Side-chain replacements in a nanobody directed at YfcL

The target is YfcL, a protein from Gammaproteobacteria, with this sequence: MNMIQQYEEKLSCLIDQMVETASDDELFAGGYLRGHISLSAAECELNGIASIDVMKEAVDTSIAQAQSELTPADQLIVKDMWQQLQSRTSV

The site is a largely helical surface, rich in acidic and polar side chains, that also takes in a short loop. The binder is a nanobody (VHH) of 122 residues.

Starting sequence: QWQLVESGGGLVQAGGSLRLSCTASGFITGIIGTGWYRQTAGNEREWVAFILKGGKLVYADSVKGRFTISRDNAKNTVYLQMNSLKPEDTAVYYCATLVVLRGPGNTLDPYWGQGTPVTVSS

The predicted pose of the binder on its target:
Amino acid sequence: MNMIQQYEEKLSCLIDQMVETASDDELFAGGYLRGHISLSAAECELNGIASIDVMKEAVDTSIAQAQSELTPADQLIVKDMWQQLQSRTSV
Amino acid sequence: QWQLVESGGGLVQAGGSLRLSCTASGFITGIIGTGWYRQTAGNEREWVAFILKGGKLVYADSVKGRFTISRDNAKNTVYLQMNSLKPEDTAVYYCATLVVLRGPGNTLDPYWGQGTPVTVSS
């Protein structure tokens, strides 16, 4: 399993843990983020990019471009969860 | 239309140095970074280095410590300083802008320059 796949799996595992006792808002944010993370990881692999930092930047940009789909409240929940995921996966 | 023009390629002896330049023009949204790929004969393009929009520098393991990427925002130019060149660095170097396109799949579509050949002789 390459570096991108390993990081994606780590994020997915954390999302699963966070949503076990989650509010409806956290359940939504977890599913929303999983979609963006999965797509960004696949695109990094398709472009031959083995850099977690590039993957993170791609997720950030993907979420920012899609924010008009969300209410301001949902935007904050998604952004906060994404920041928590990154913080908990840094060494 | 987003356009990339590379320059600075050429012939150099092993152990030597070259500096590649990539000047960008036009307008595009969704940029995550600009940097370099390279391609050797018979192989797919491989990434080399990127400067991300937040300023973070990322390098492939094969060039780390020998290559330095930098940006001059006033000139819309990204540079690749290549030091301690080896024959295996011989390739066509392509400037690339990585863009997240809004749409199905949120694709990372690189925008490519025309390429600048680099030959490192032993």
């Amino acid at each position: 399993m390459n570096m991108i796949q390993q990081y994606e799996e780590k994020l997915s595992c954390l999302i699963d843990q966070m949503v076990e006792t989650a509010s409806d808002d956290e359940l939504f944010a977890g599913g929303y983020l999983r979609g963006h993370i999965s797509l960004s990881a696949a695109e990094c692999e398709l472009n031959g990019i083995a850099s977690i930092d590039v993957m993170k930047e791609a997720v950030d940009t993907s979420i920012a471009q899609a924010q008009s789909e969300l209410t301001p409240a949902d935007q904050l929940i998604v952004k906060d969860m994404w920041q928590q995921l990154q913080s908990r996966t840094s060494v | 239309q987003w356009q990339l023009v590379e320059s600075g390629g050429g012939l150099v002896q092993a152990g030597g140095s070259l500096r590649l330049s990539c000047t960008a023009s036009g307008f595009i949204t969704g940029i995550i970074g600009t940097g370099w790929y390279r391609q050797t004969a018979g192989n797919e393009r491989e990434w080399v280095a990127f400067i991300l929009k937040g300023g973070k520098l990322v390098y492939a393991d094969s060039v780390k410590g020998r290559f330095t990427i930098s940006r001059d925002n006033a000139k819309n130019t990204v540079y690749l300083q290549m030091n301690s060149l080896k024959p295996e660095d011989t390739a066509v170097y392509y400037c690339a802008t990585l863009v997240v396109l809004r749409g199905p799949g949120n694709t990372l579509d690189p925008y490519w320059g025309q390429g600048t050949p680099v030959t490192v002789s032993s």

Residues are numbered sequentially along each chain, not by an antibody scheme. On the target, the site runs from His36 to Glu69, with the loop at Gly48 to Ser51. All structures here are predicted, and every statement about binding is computed from them rather than measured. Each step modifies the best design so far, called the reference, and is compared with it.

Step 1. The replacement p.Ile32Val shortens a CDR1 side chain that rests against target Glu57, Ala58 and Thr61. It is evaluated for its effect on binding, and the predicted call is favorable. Valine keeps the same partners, while binder Val100 loses contact with target Ala58. The smaller branched side chain may fit more easily against the helix. The variant becomes the reference.

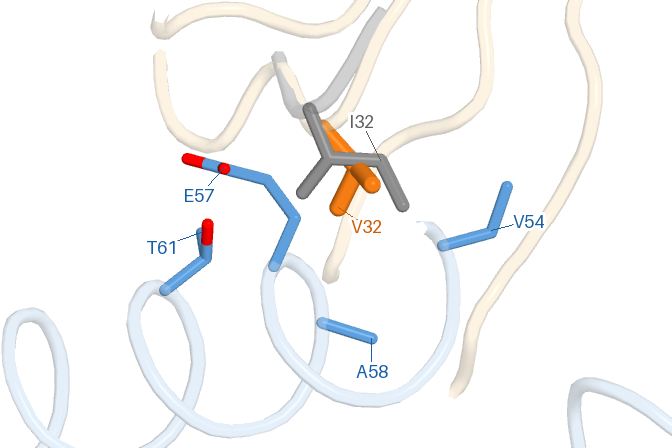
The p.Ile32Val site, with the old side chain in gray, the new one in orange, and target Val54, Glu57, Ala58 and Thr61 in blue. Here and below, any dashes link polar atoms that lie close in one sampled model; a bond that most other predictions lack is treated as absent in the text.

Step 2. In CDR3, p.Asn106Ile replaces a residue that, in the reference, only grazes target His36, Leu39, Glu43 and Ser62. As a result, predicted affinity is neither appreciably gained nor lost. Isoleucine settles against target Leu39 and Ser62, suggesting that nonpolar packing here is worth about as much as the polar group it displaces. The reference keeps Asn106.

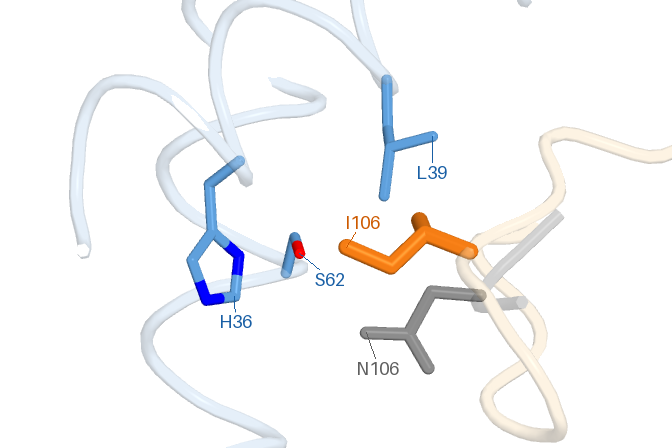
The p.Asn106Ile replacement beside target His36, Leu39 and Ser62.

Step 3. The pair p.Leu98Trp/p.Val100Tyr enlarges two CDR3 residues. Leu98 lies against target Ile49, and Val100 contacts target Thr61, Ser62 and Gln65, with a backbone hydrogen bond to the last. In this binder, the pair is predicted to reduce binding greatly. No reliable bound arrangement emerges. The aromatic rings may be too bulky, although their effects cannot be separated, and neither is kept.

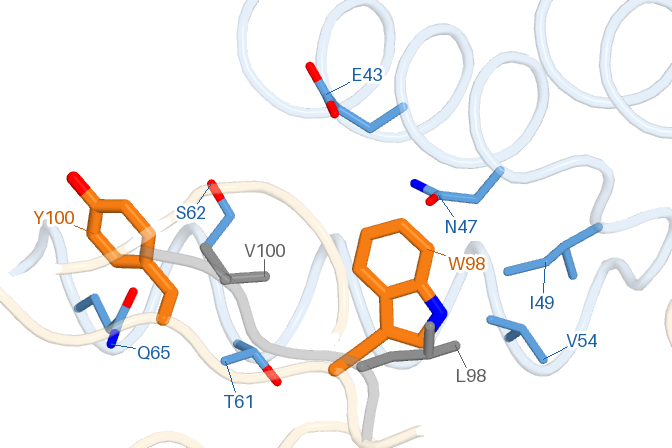
The p.Leu98Trp/p.Val100Tyr variant laid onto the reference pose, with target Glu43, Asn47, Ile49, Val54, Thr61, Ser62 and Gln65.

Step 4. In CDR1, p.Gly30Lys adds a long cationic side chain where glycine lightly touches target Thr61 and Gln65. As a result, computed affinity decreases. Lysine packs against target Gln65, and binder Asp109 no longer sits near the like-charged target Glu43. Neither change explains the decline; the loop may depend on the backbone freedom of glycine, which is retained.

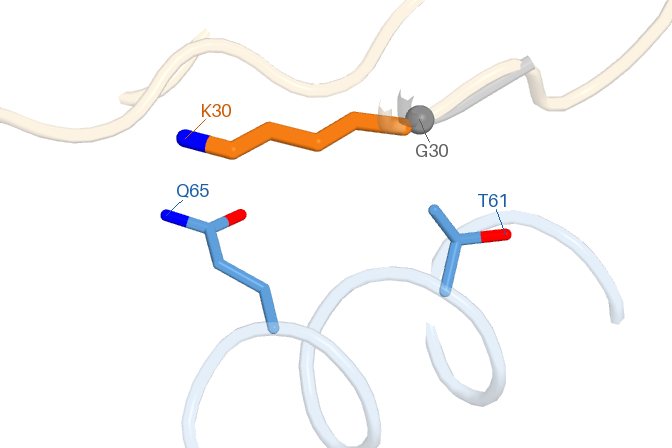
The p.Gly30Lys site with target Thr61 and Gln65.

Step 5. The pair p.Gly30Gln/p.Leu52Ala alters the same glycine and a CDR2 leucine seated on target Asp53, Val54 and Glu57. For binding to the target, it is predicted to be detrimental. Gln30 reaches target Gln65, Ala52 retains only target Glu57, and the binder shifts. Binder Tyr37 gains contact with target Ile49, as do binder Phe50 and Val58 with target Val54, but binder Val100 and Thr107 release target Gln65 and Glu43, respectively. Lost leucine packing may drive the shift, though either replacement could contribute. The reference stands.

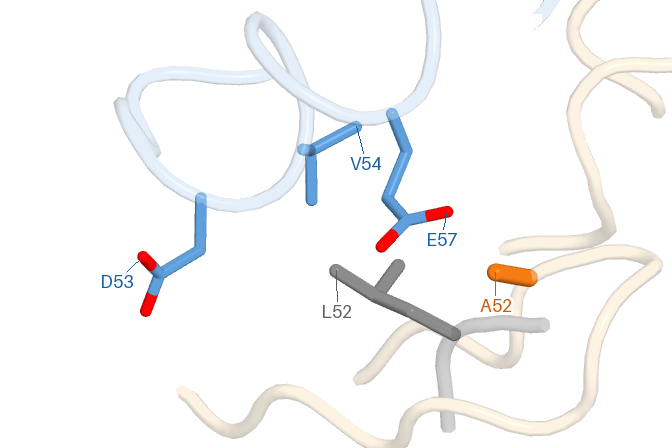
The p.Leu52Ala replacement facing target Asp53, Val54 and Glu57.

Step 6. In CDR2, p.Gly54Ala/p.Lys56Ile replaces a glycine that skims target Glu57 and a lysine that both packs and forms a salt bridge with target Asp53. Evaluated for its effect on binding, the pair receives an unfavorable prediction. Ala54 remains marginal, Ile56 keeps the packing without the salt bridge, and binder Leu108 loses its backbone hydrogen bond to target Glu43. The missing charge is a plausible cause, not isolated in this step. Both replacements are dropped.

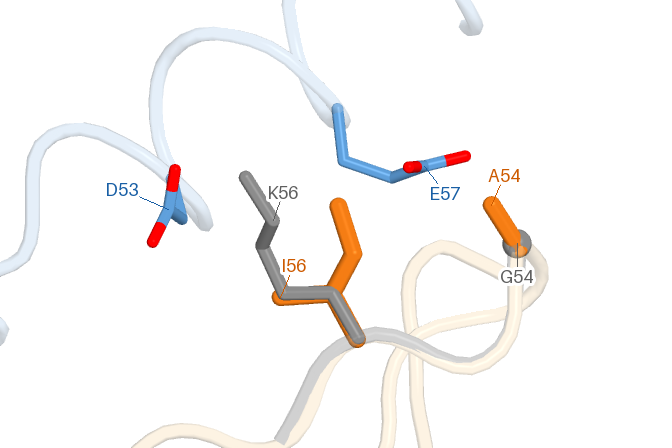
The p.Gly54Ala/p.Lys56Ile pair with target Asp53 and Glu57.

Step 7. The replacement p.Leu98Arg puts a charge where the CDR3 leucine meets target Ile49. As a result, much of the predicted affinity is lost. The complex cannot be modelled with confidence. A long, charged side chain probably suits this hydrophobic contact poorly, and a need for a compact nonpolar residue would also fit step 3. Leu98 stays.

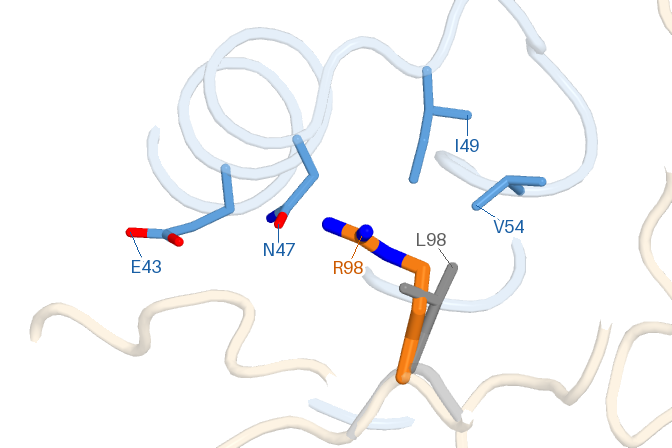
The p.Leu98Arg variant laid onto the reference pose, near target Glu43, Asn47, Ile49 and Val54.

Step 8. The pair p.Gly30Asn/p.Leu52Arg changes the glycine near target Thr61 and Gln65 and the leucine on target Asp53, Val54 and Glu57. In this binder, it sharply reduces modelled binding. The placement of the binder is too uncertain to assign contacts. Despite the acidic neighbors, arginine may not fit the space leucine occupies, but Asn30 could share responsibility. The reference is unchanged.

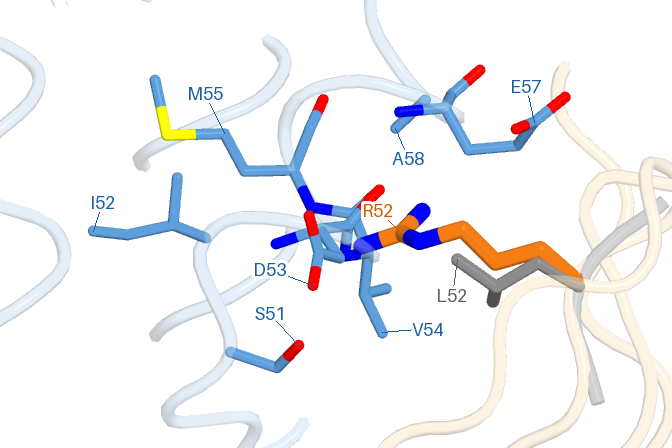
The p.Leu52Arg replacement laid onto the reference pose, with target residues including Asp53, Val54 and Glu57.

Step 9. In CDR2, p.Val58Tyr exchanges a valine that abuts target Asp53 for an aromatic residue. As a result, expected affinity decreases steeply. No dependable pose is obtained, so crowding of the ring against the start of the target helix is only an inference. Val58 is kept.

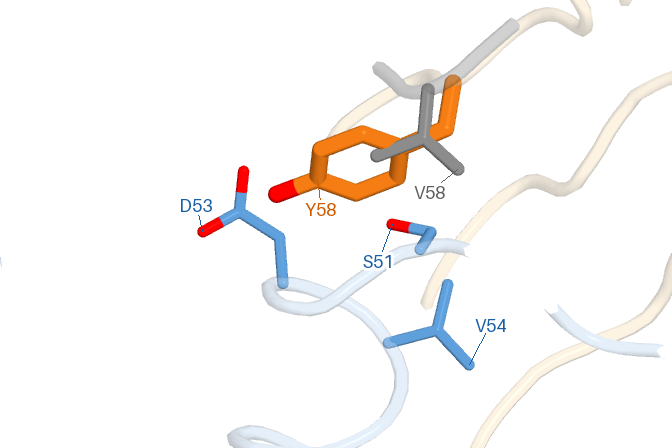
The p.Val58Tyr site with target Ser51, Asp53 and Val54.

Step 10. The replacement p.Leu101Val trims a CDR3 residue in only glancing contact with target Gln65. For binding to the target, it is computed to be beneficial. Valine is just as peripheral, and binder Pro110 loses its packing against target Asn47, so the contacts do not account for the gain. A β-branched residue might steady the loop. This variant becomes the reference.

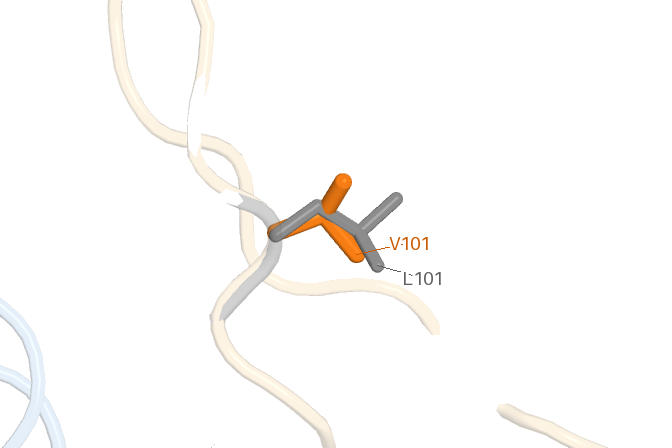
The p.Leu101Val site, with no target residue close enough to be drawn.

Step 11. The pair p.Lys53Arg/p.Arg102Tyr spans CDR2 and CDR3. Lys53 scarcely reaches target Glu57, while Arg102 forms a salt bridge with target Glu69 and a hydrogen bond to the backbone of target Gln65. On evaluation for binding, the computed call is favorable. Arg53 forms a salt bridge with target Glu57 and a hydrogen bond to target Thr61. Tyr102 lies across target Gln65, Ala66 and Glu69, hydrogen bonding to the last, and binder Asn106 gains a hydrogen bond to the backbone of target Ser62. The reach of arginine and the broad face of tyrosine may both help, but neither is tested alone. Both enter the reference.

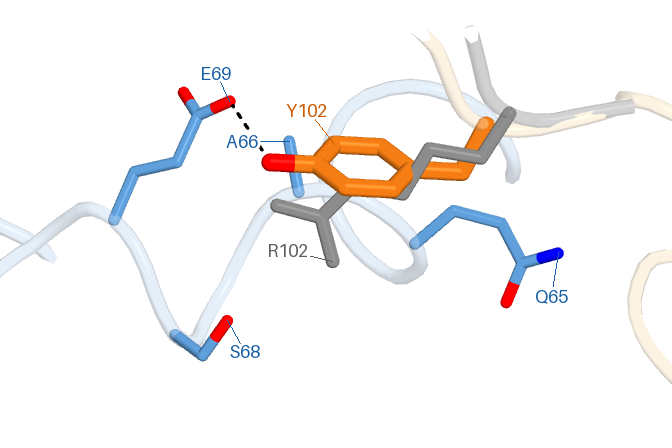
The p.Arg102Tyr replacement with target Gln65, Ala66, Ser68 and Glu69.

Step 12. The replacement p.Leu52Gly removes the CDR2 side chain that covers target Asp53, Val54 and Glu57. As a result, a large loss of affinity is predicted. The model yields no trustworthy complex. Because the replacement is made alone, it points to Leu52 as a likely anchor, although glycine may also loosen the loop. It is not carried forward.

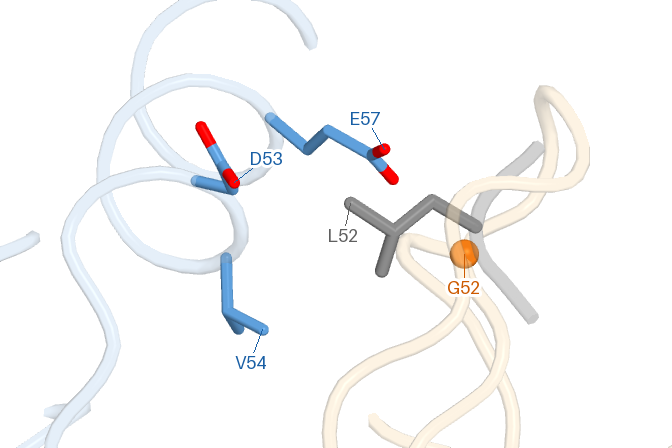
The p.Leu52Gly site with target Asp53, Val54 and Glu57.

Step 13. The pair p.Val32Gln/p.Lys56His replaces the CDR1 valine against target Glu57, Ala58 and Thr61 and the CDR2 lysine paired with target Asp53. In this binder, it is expected to reduce binding severely. No pose is certain enough to read. Glutamine may be too long and polar for the valine's position, and histidine, mostly uncharged at neutral pH, is a poor substitute in a salt bridge. Their shares are unknown, and the reference stands.

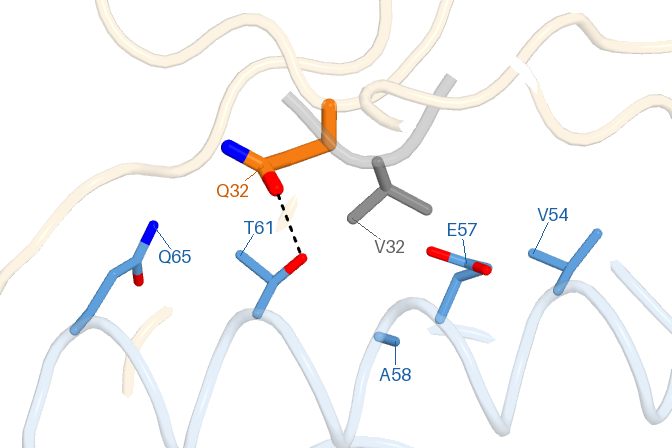
The p.Val32Gln replacement among target Val54, Glu57, Ala58, Thr61 and Gln65.

Step 14. In CDR3, p.Leu108Ile alters a residue that packs against target Glu43 and Cys44 and makes backbone hydrogen bonds to target Glu43 and Asn47. As a result, modelled affinity decreases. Isoleucine keeps these contacts and adds target Ala58. Binder Arg53 gains packing with target Glu57, binder Tyr102 gains a backbone hydrogen bond to target Gln65, and binder Asp109 is no longer close to target Glu43. However, binder Asn106 loses its bond to the backbone of target Ser62. These mixed changes offer no clear explanation, and Leu108 is retained.

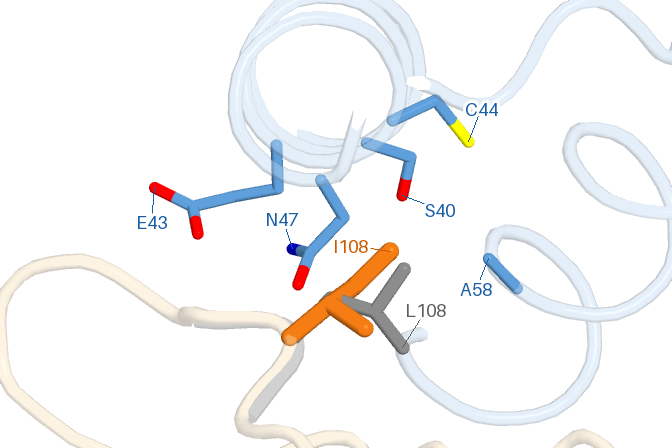
The p.Leu108Ile site with target Ser40, Glu43, Cys44, Asn47 and Ala58.

Step 15. The replacement p.Lys56Leu neutralizes the CDR2 residue that packs and pairs with target Asp53. For binding to the target, it is predicted to be detrimental. Leucine preserves the packing, and only the salt bridge disappears. This suggests that the charge itself matters, in agreement with steps 6 and 13. Lys56 remains.

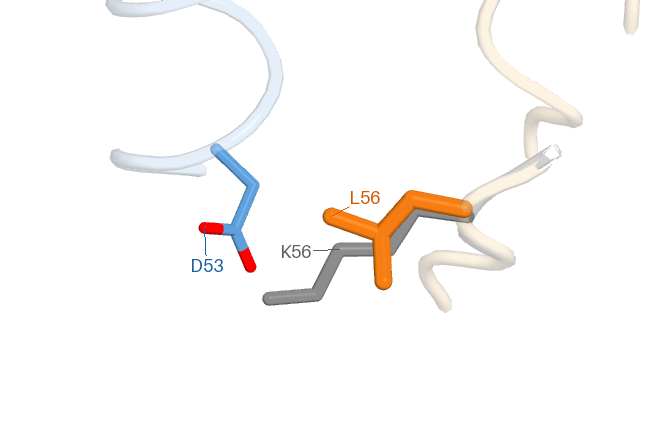
The p.Lys56Leu replacement beside target Asp53.

Step 16. In CDR2, p.Phe50Tyr adds a hydroxyl to a ring that just brushes target Ile49. Its effect on binding is evaluated, and the predicted call is strongly unfavorable. Tyrosine packs against target Ile49 and binder Leu108 reaches target Ala58, while binder Asn106 loses its bond to the backbone of target Ser62. These changes hardly explain so large a decline; burial of an unpaired hydroxyl is one possibility. Phe50 is kept.

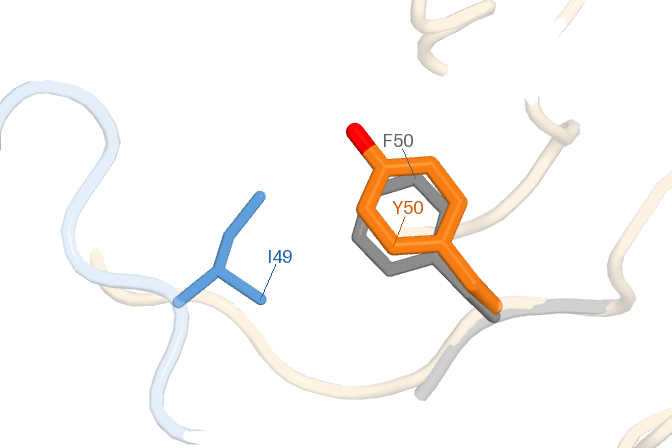
The p.Phe50Tyr site with target Ile49.

Step 17. The replacement p.Leu52Tyr places an aromatic ring where the CDR2 leucine meets target Asp53, Val54 and Glu57. As a result, computed affinity suffers a large loss. The binder cannot be placed reliably. Together with the alanine, arginine and glycine variants, this suggests that the position needs a nonpolar side chain of intermediate size. The reference keeps Leu52.

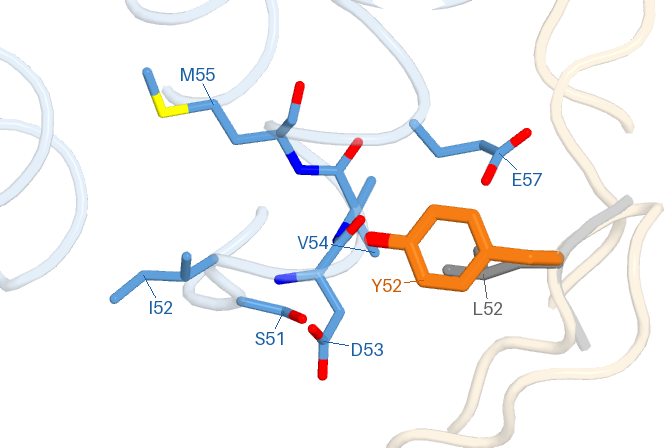
The p.Leu52Tyr variant laid onto the reference pose, with target residues including Asp53, Val54 and Glu57.

The best design overall is the reference set in step 11, which carries p.Ile32Val/p.Lys53Arg/p.Leu101Val/p.Arg102Tyr. Its predicted binding is far better than that of the start, and its interface is modelled with confidence.

Final sequence: QWQLVESGGGLVQAGGSLRLSCTASGFITGIVGTGWYRQTAGNEREWVAFILRGGKLVYADSVKGRFTISRDNAKNTVYLQMNSLKPEDTAVYYCATLVVVYGPGNTLDPYWGQGTPVTVSS

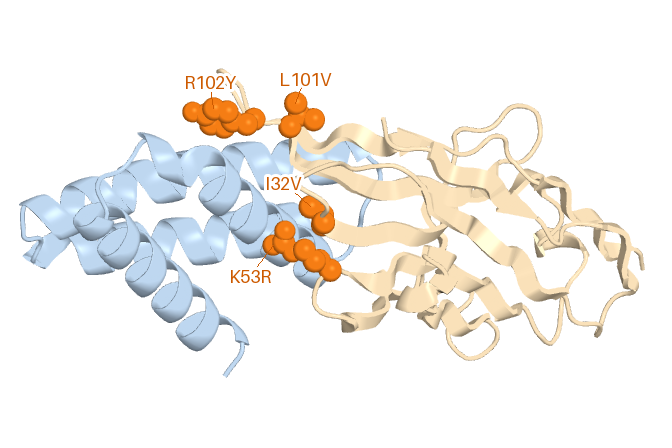
The whole final complex, with the target in pale blue, the binder in pale orange and the side chains that differ from the start as orange spheres.

Against this target, the predictions favor closely fitted nonpolar side chains flanked by well-placed positive charges. Binder Val32, Leu52 and Val58 pack along the target helix from Asp53 to Thr61, while binder Lys56 and Arg53 pair with target Asp53 and Glu57, respectively. Farther along, binder Val100 and Tyr102 cover target Thr61 to Glu69 with packing and hydrogen bonds, although the support for Arg53 and Tyr102 is joint. Binder Trp47 and Leu98 meet target Ile49. Hydrogen bonds also link binder Tyr37 to target Asn47, the backbone of binder Leu108 to target Glu43 and Asn47, and binder Asn106 to target Ser62, though isoleucine at binder position 106 is tolerated in an earlier reference.

Within the binder, the predictions prefer valine at positions 32 and 101, glycine at 30, phenylalanine at 50 and leucine at 108. They argue against shrinking or enlarging Leu52, removing the charge of Lys56, placing a bulky ring at 58, or introducing a large or charged residue at 98. Added positive charge or extra contact alone does not ensure better predicted binding, even on this acidic surface.